The target was the COX assembly mitochondrial protein of Triparma laevis.

Target sequence: MSSAADRKDTGRDGRLNYSNQAEHALRKELSEIAKTACKENSVALGDCARKEGILVVFKCRKEKDALNSCLNVFTNEKAFEEYKQKRALELSQK

Starting nanobody, numbered sequentially along the chain: EVQLVESGGGLVQPGGSLRLSCTTSTSILRLIIMGWYRQAPGKQRELVASITISGFAIYADSMKGRFTISRDNARNTVFLEMNNLTTEDTAVYYCNALAVRRRSPLQDYWGQGTQVTVSS

Predicted complex (target, then binder):
């Protein structure tokens, strides 16, 4: 009958917990933000790809690397944690 | 070094309207979320509205329908249109941005605030 219900573990975490669905939605939002913020790099890669065709892998590495570097600024795990905390705070204050 | 500058506050009568704006002169920030918070005397700061660089907006429930947030990404400017104001809207309104500076971590930046007073 008795279970060791332990409310202290939840309180000790102190972190906001999201469902898997909510985290997926937030990652999608952050991905859209990253795409918008890195649009210049995306356009540059696209222009290079149209110029070089099937040689894009060899001829457009600089453009690919610049885009990936830009996107990673927004989508790395540290950035996602900061984004989650910001959005959680905003939603709690609605 | 980074400053968000609000404008458009002032005194208005109940039922009136105001338009707040906030901008920064520096181009080194990418402003991921811009928004407005307010703080009335003796109260905690609360969200009014925010909008992402992609255009997704969130409003506090009490402001929905009366306030509109928008942004001009090319000018790093956010606007708050406030309609049908009441005395309960009297507060200092703060601009806020969650931003990245080149490759630095995401950080919050705050303006100094602009006073909005709704009074007969």
């Amino acid at each position: 009958m008795s279970s060791a219900a332990d409310r202290k573990d939840t309180g000790r975490d102190g972190r906001l917990n999201y469902s898997n669905q909510a985290e997926h939605a937030l990652r999608k939002e952050l991905s859209e933000i990253a795409k918008t913020a890195c649009k210049e790099n995306s356009v540059a890669l696209g222009d290079c790809a149209r110029k070089e065709g099937i040689l894009v892998v060899f001829k457009c590495r600089k453009e690919k690397d610049a885009l990936n570097s830009c996107l990673n600024v927004f989508t790395n795990e540290k950035a996602f944690e900061e984004y989650k905390q910001k959005r959680a705070l905003e939603l709690s204050q609605k | 070094e980074v400053q968000l500058v609000e404008s458009g506050g002032g005194l208005v009568q109940p039922g009136g309207s105001l338009r707040l704006s906030c901008t920064t002169s520096t181009s080194i920030l990418r402003l991921i979320i811009m928004g407005w918070y307010r703080q009335a005397p003796g109260k905690q700061r609360e969200l009014v509205a925010s909008i992402t660089i992609s255009g997704f907006a969130i409003y506090a429930d009490s402001m929905k329908g009366r306030f509109t947030i928008s942004r001009d990404n090319a000018r790093n400017t956010v606007f708050l249109e406030m309609n049908n104001l009441t005395t309960e809207d009297t507060a200092v309104y703060y601009c806020n941005a969650l931003a990245v500076r080149r490759r630095s971590p995401l950080q919050d930046y705050w303006g100094q605030g602009t006073q909005v007073t709704v009074s007969s």

Every binding verdict here is a prediction drawn from a modelled interface, so neither structures nor outcomes were measured.

The first round gave the binder Ile32Phe/Pro105Ile/Leu106Val, and it was predicted to bind far worse. In the starting template, Ile32 had rested against target Ile33 and Phe74, Leu106 had met target Ala79 and Glu82, and Pro105 had grazed target Lys78. The variant could not be placed reliably, so no single substitution could be blamed.

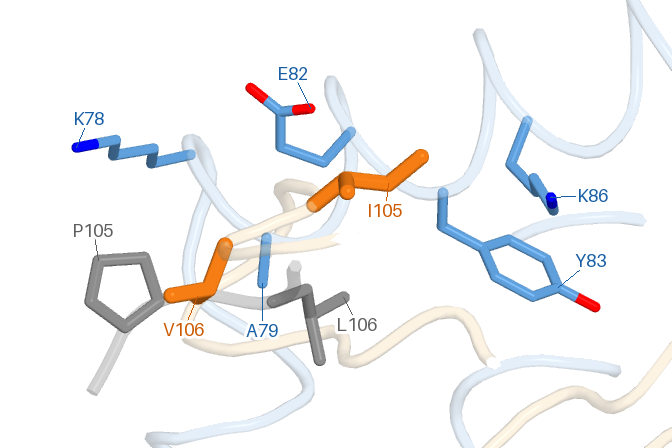
Pro105Ile/Leu106Val laid onto the earlier pose near target Lys78, Ala79 and Glu82, with old side chains gray, new ones orange and target residues blue. Here and below, any dashes link polar atoms that lie close in one sampled model; the text follows the consensus of the predictions, so the two can differ.

The Ile58Tyr/Val100Ile/Arg103Tyr variant's predicted affinity fell sharply. Binder Ile58 had lain against target Arg87 and Lys94, while in the CDR3 loop, Val100 and Arg103 had shared target Val73. Bulky rings may have fitted poorly, but there was no dependable pose to check, and the template stayed.

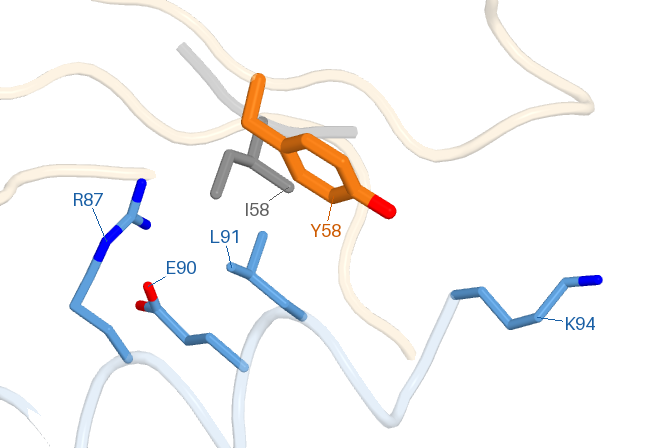
Ile58Tyr beside target Arg87, Glu90 and Lys94.

For Arg30Thr/Ser104Lys, the computed verdict was much weaker binding. Arg30 in CDR1 had hydrogen-bonded to the backbone of target Ala37, whereas Ser104 in CDR3 had no regular partner. Threonine may have been too short for that bond, though the variant's position was too uncertain to tell.

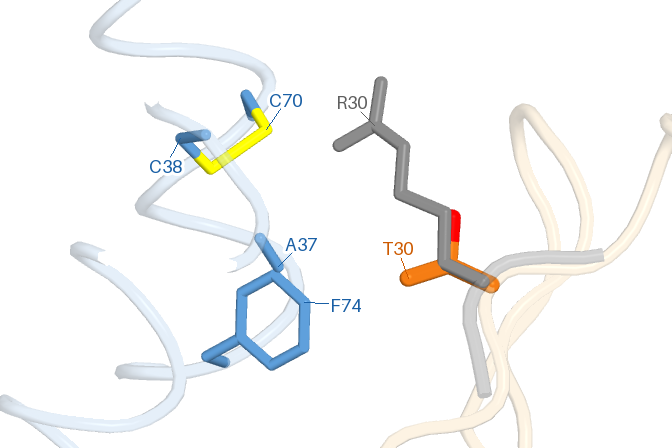
Arg30Thr near target Ala37 and Phe74.

Ile32Ala/Thr52Ile left the binder holding far less tightly in the prediction. Both original residues had touched target Ile33, from CDR1 and CDR2 respectively. Alanine offers little hydrophobic surface and isoleucine lacks threonine's hydroxyl, but without a convincing model, either could have been responsible.

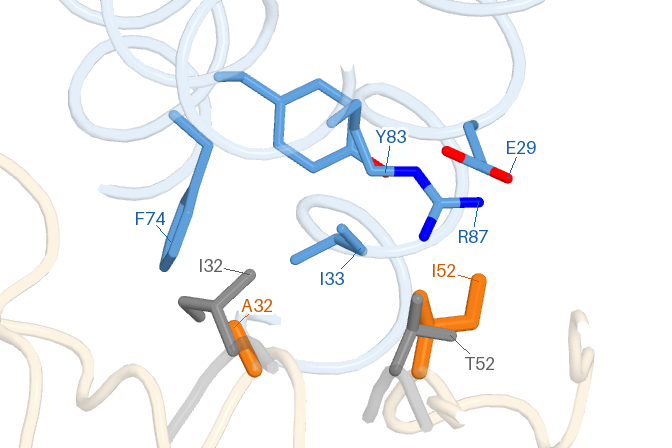
Ile32Ala/Thr52Ile around target Ile33, Phe74 and Tyr83.

Given Val100Ile alone, the binder was expected to bind far worse. Valine had nestled against target Val73 and Phe74, and with just one more carbon, no trustworthy pose emerged. That suggested a tight fit at this hydrophobic patch, at least in the starting design, which remained the template.

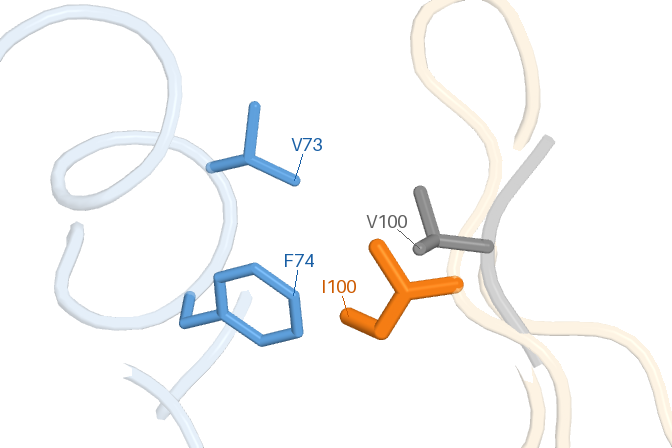
Val100Ile beside target Val73 and Phe74.

The Phe56Ser/Leu98Phe/Val100Ile variant's predicted affinity increased, and it became the template. In CDR3, Leu98 had touched target Lys86, and Phe98 also reached target Glu82 and Tyr83, plausibly because a flat ring covers more of that helix. Ser56 in CDR2 gave up only glancing contacts with target Glu29 and Arg87. Ile100, harmful alone, now sat against target Val73 and Phe74, so its effect evidently depended on its companions. Binder Leu106 also gained a backbone hydrogen bond to target Glu82.

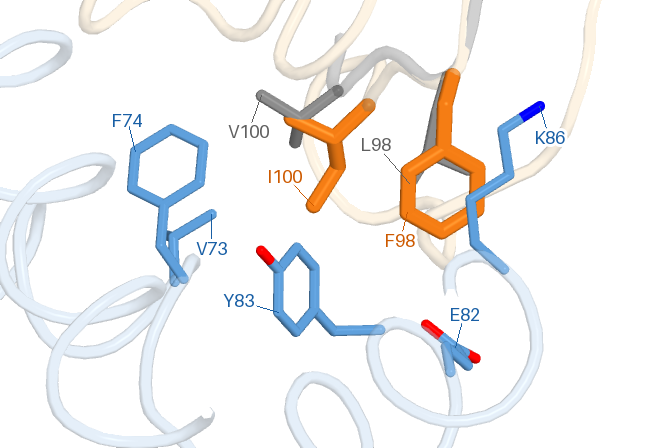
Leu98Phe/Val100Ile with target Val73, Phe74, Glu82, Tyr83 and Lys86.

The verdict on Arg30His/Ile53Leu was improved predicted binding, and both substitutions joined the template. His30 leaned on target Phe74, as Arg30 had by then, and Leu53 in CDR2 kept target Ile33, Thr36 and Ala37. The differences lay nearby: binder Ile32 reached target Tyr83 and binder Ser54 settled against target Glu32 and Ile33, although binder Ile33 lost target Lys86. The loops may have seated better overall.

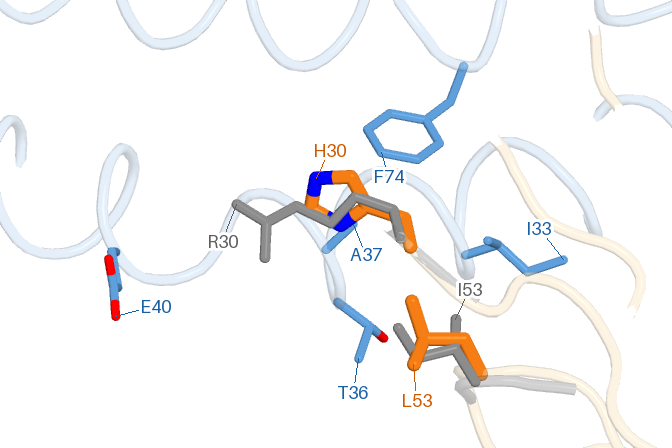
Arg30His/Ile53Leu with target Ile33, Thr36, Ala37 and Phe74.

Ile33Met in the binder's CDR1 left it gripping far less tightly, by prediction, and was dropped. Methionine kept isoleucine's contacts with target Tyr83 and Arg87 and added Lys86 and Glu90. However, binder Leu47 in the framework lost a backbone-to-backbone hydrogen bond with target Gln93. The longer side chain may have nudged the helix away, touching more while fitting worse.

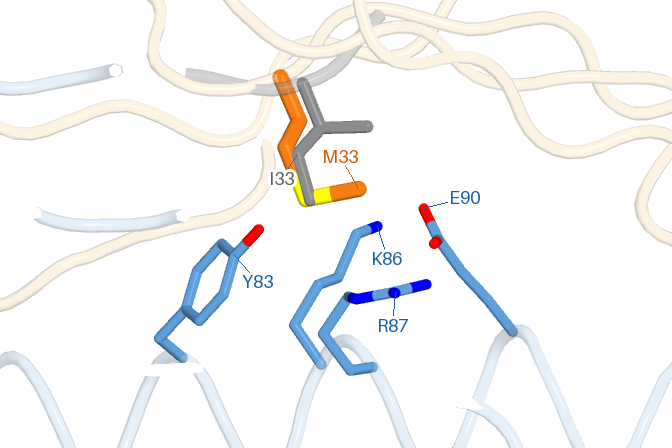
Binder Ile33Met among target Tyr83, Lys86, Arg87 and Glu90.

With Thr52Asn/Pro105Arg/Leu106Ser, the binder was expected to bind about as well as before, so the template stood. Asn52 still met target Ile33 and added a hydrogen bond to target Tyr83, while Arg105 only skimmed the surface. Ser106 lost target Ala79, which binder Ile100 picked up, but kept the backbone bond to target Glu82. The extra polar contact brought no net gain, perhaps because it replaced bonds to water.

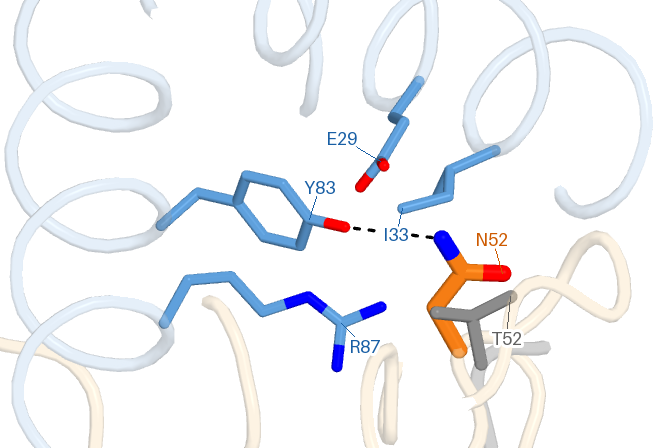
Thr52Asn near target Ile33, Tyr83 and Arg87.

The Ser50Asn/Leu53Phe/Ser54Tyr variant's computed affinity dropped steeply. Ser50 had hydrogen-bonded to target Glu90, and Leu53 and Ser54 had lain along the helix bearing target Ile33. All three CDR2 side chains grew, making crowding a reasonable guess, but no reliable complex was available to confirm it.

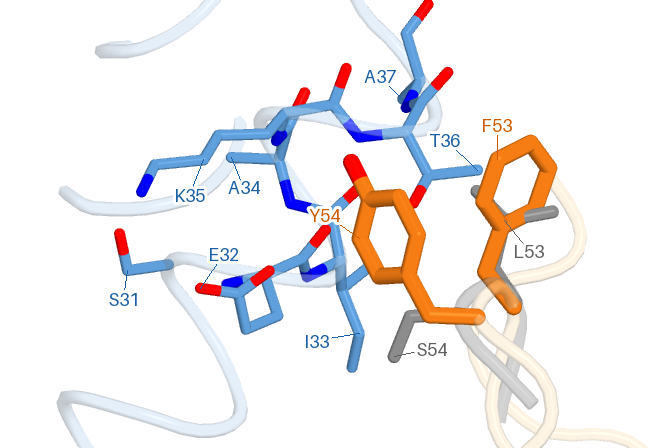
Leu53Phe/Ser54Tyr laid onto the earlier pose by target Glu32, Ile33, Thr36 and Ala37.

For Ile32Thr/Phe98Leu/Ile100Asn, the modelled verdict was greatly worsened binding. Thr32 and Leu98 kept their predecessors' partners, but Asn100 lost target Phe74 and only brushed Val73. Binder Leu106 also lost its backbone bond to target Glu82. A polar amide facing a hydrophobic patch seemed the likeliest problem, though it was not tested alone.

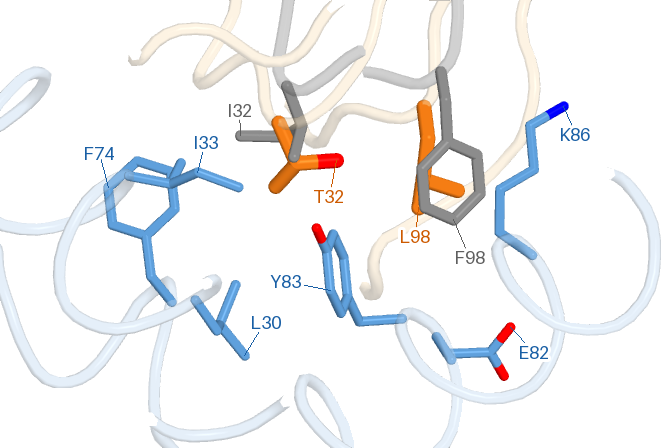
Ile32Thr/Phe98Leu with target Ile33, Phe74, Tyr83 and Lys86.

Arg101Ser was predicted to leave the binder attached about as tightly, and was not adopted. Neither residue made lasting contact from this CDR3 position, so the charge appeared dispensable. The backbone bond between binder Leu106 and target Glu82 disappeared here too, at no evident cost.

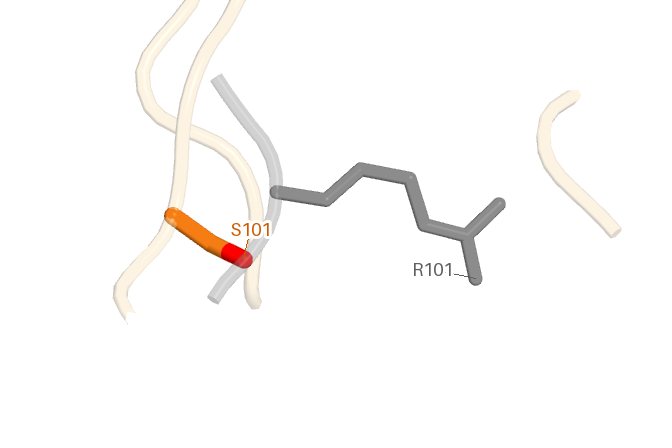
Arg101Ser, with no target residue close enough to be drawn.

Once given Ser50Ala/Asn96His, the binder was expected to bind much more weakly. Ser50 had hydrogen-bonded to target Glu90, and Asn96 in CDR3 to target Lys86. Alanine has no hydroxyl, and histidine is bulkier than asparagine, so both bonds may have suffered. The variant found no clear placement.

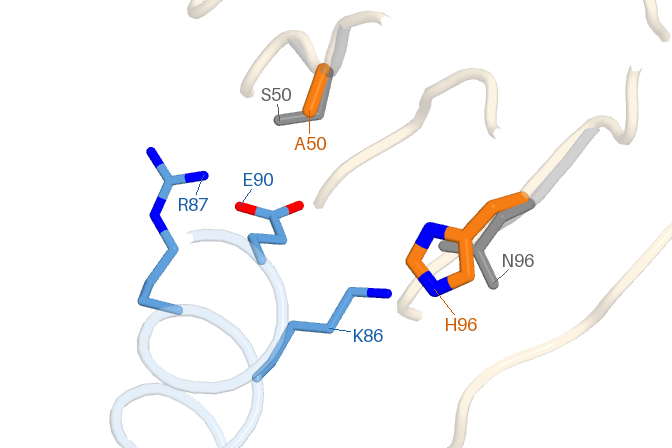
Ser50Ala/Asn96His laid onto the earlier pose near target Lys86, Arg87 and Glu90.

The Leu106Ala variant's predicted affinity rose, making it the new template. Alanine gave up target Ala79 but kept the backbone bond to target Glu82. Elsewhere in CDR3, Ile100 reached target Ala79, Arg101 made a backbone hydrogen bond to target Lys78, and Arg102 met target Val73, while His30 in CDR1 left target Phe74. Trimming the side chain may have let CDR3 settle closer. Valine and serine had been tried here only alongside other substitutions, which could have masked any similar benefit.

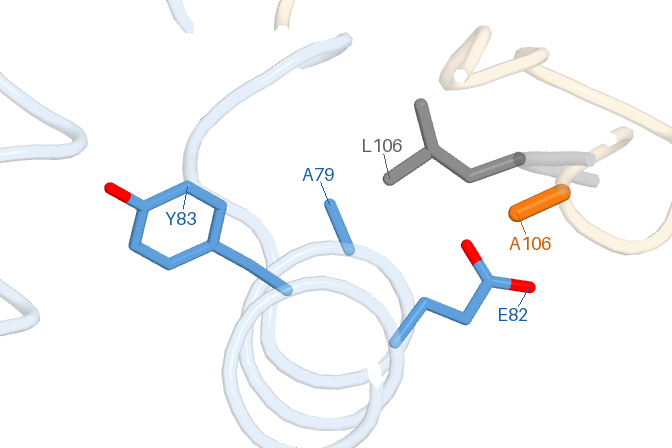
Leu106Ala beside target Ala79, Glu82 and Tyr83.

The computed verdict on Ile32Val/Ile33Leu in the binder was roughly steady binding, and the template was kept. Val32 retained target Ile33, Phe74 and Tyr83, while Leu33 added target Arg87 to Tyr83 and Lys86. Backbone bonds from CDR3 to target Lys78 were lost, yet these similar, branched hydrophobic residues seemed acceptable together.

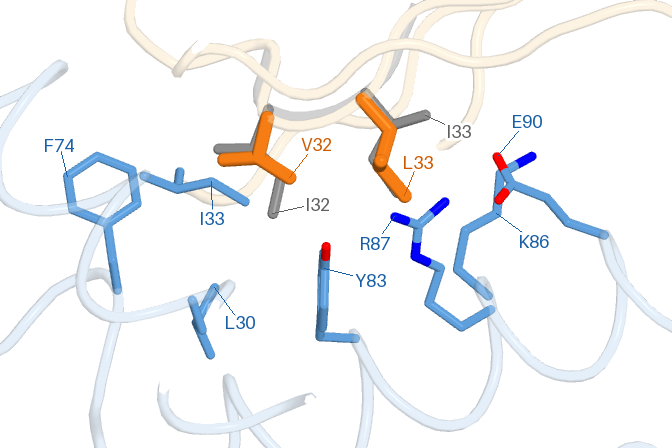
Binder Ile32Val/Ile33Leu with target Ile33, Phe74, Tyr83, Lys86 and Arg87.

Ile33His/Ser50Ala/Phe98Leu left the binder with a far looser predicted hold. Binder Ile33 and Phe98 had both pressed against target Lys86, and Ser50 had bonded to target Glu90. No credible pose resulted, possibly because packing and hydrogen bonding along one helix were disturbed at once.

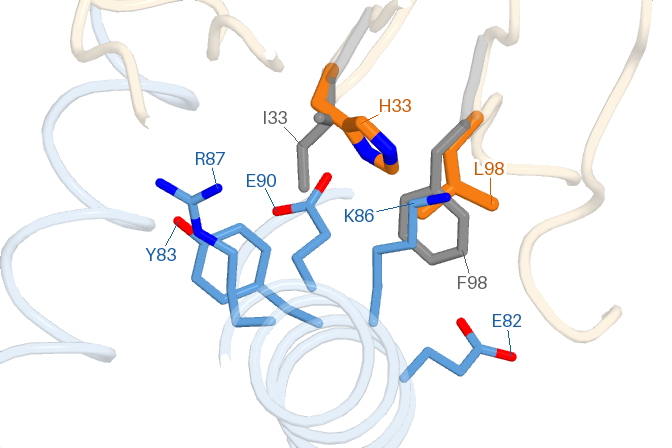
Binder Ile33His/Phe98Leu laid onto the earlier pose near target Glu82, Tyr83 and Lys86.

Carrying Leu53His/Ile58Val/Arg102Ile, the binder was expected to bind far worse. His53 kept target Thr36 but lost the hydrophobic Ile33 and Ala37 beside it. Ile102 lost arginine's hydrogen bond to target Ser69 and its contact with Val73. Val58 met target Lys94 as binder Ala60 let go of it. The losses at positions 53 and 102 offered the most plausible explanation.

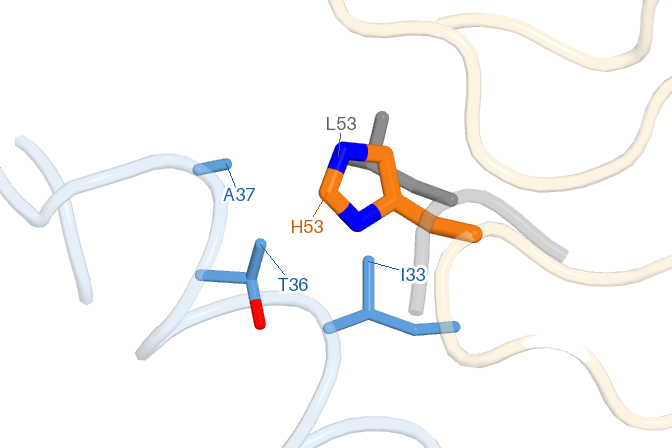
Leu53His beside target Ile33, Thr36 and Ala37.

The best design was therefore the template from round fourteen, carrying Arg30His/Ile53Leu/Phe56Ser/Leu98Phe/Val100Ile/Leu106Ala. It was predicted to bind far better than the start, with a confidently modelled interface.

Final sequence: EVQLVESGGGLVQPGGSLRLSCTTSTSILHLIIMGWYRQAPGKQRELVASITLSGSAIYADSMKGRFTISRDNARNTVFLEMNNLTTEDTAVYYCNAFAIRRRSPAQDYWGQGTQVTVSS

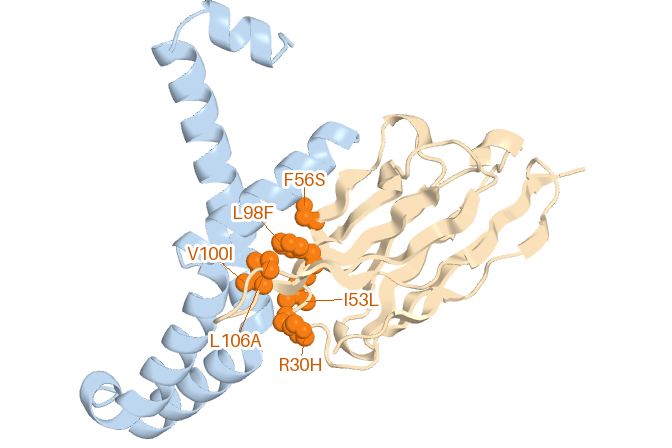
The whole final complex, with the target pale blue, the binder pale orange and side chains that differ from the start as orange spheres.

Against this target, the predictions favored branched hydrophobic side chains on the nonpolar helix faces: binder position 32 against target Ile33, Phe74 and Tyr83, position 33 against target Tyr83 and Lys86, and position 53 against target Ile33, Thr36 and Ala37. Position 100 called for the same chemistry at target Val73 and Phe74, although isoleucine there succeeded only alongside binder Phe98 and Ser56. Alanine at 106 was the only substitution predicted to help on its own.

The favored design also met the target's charges, with binder Ser50 bonded to target Glu90, and binder Asn96 and Asp108 holding target Lys86 through a hydrogen bond and a salt bridge. Its CDR3 backbone bonded to target Lys78 and Glu82, and its Arg102 to target Ser69.

The predictions argued against methionine at binder position 33. Less certainly, since these came in combinations, they disfavored polar residues at 32, 33, 53 or 100, large size changes at 32, aromatic bulk at 53 and 54, and replacing Ser50 or Asn96.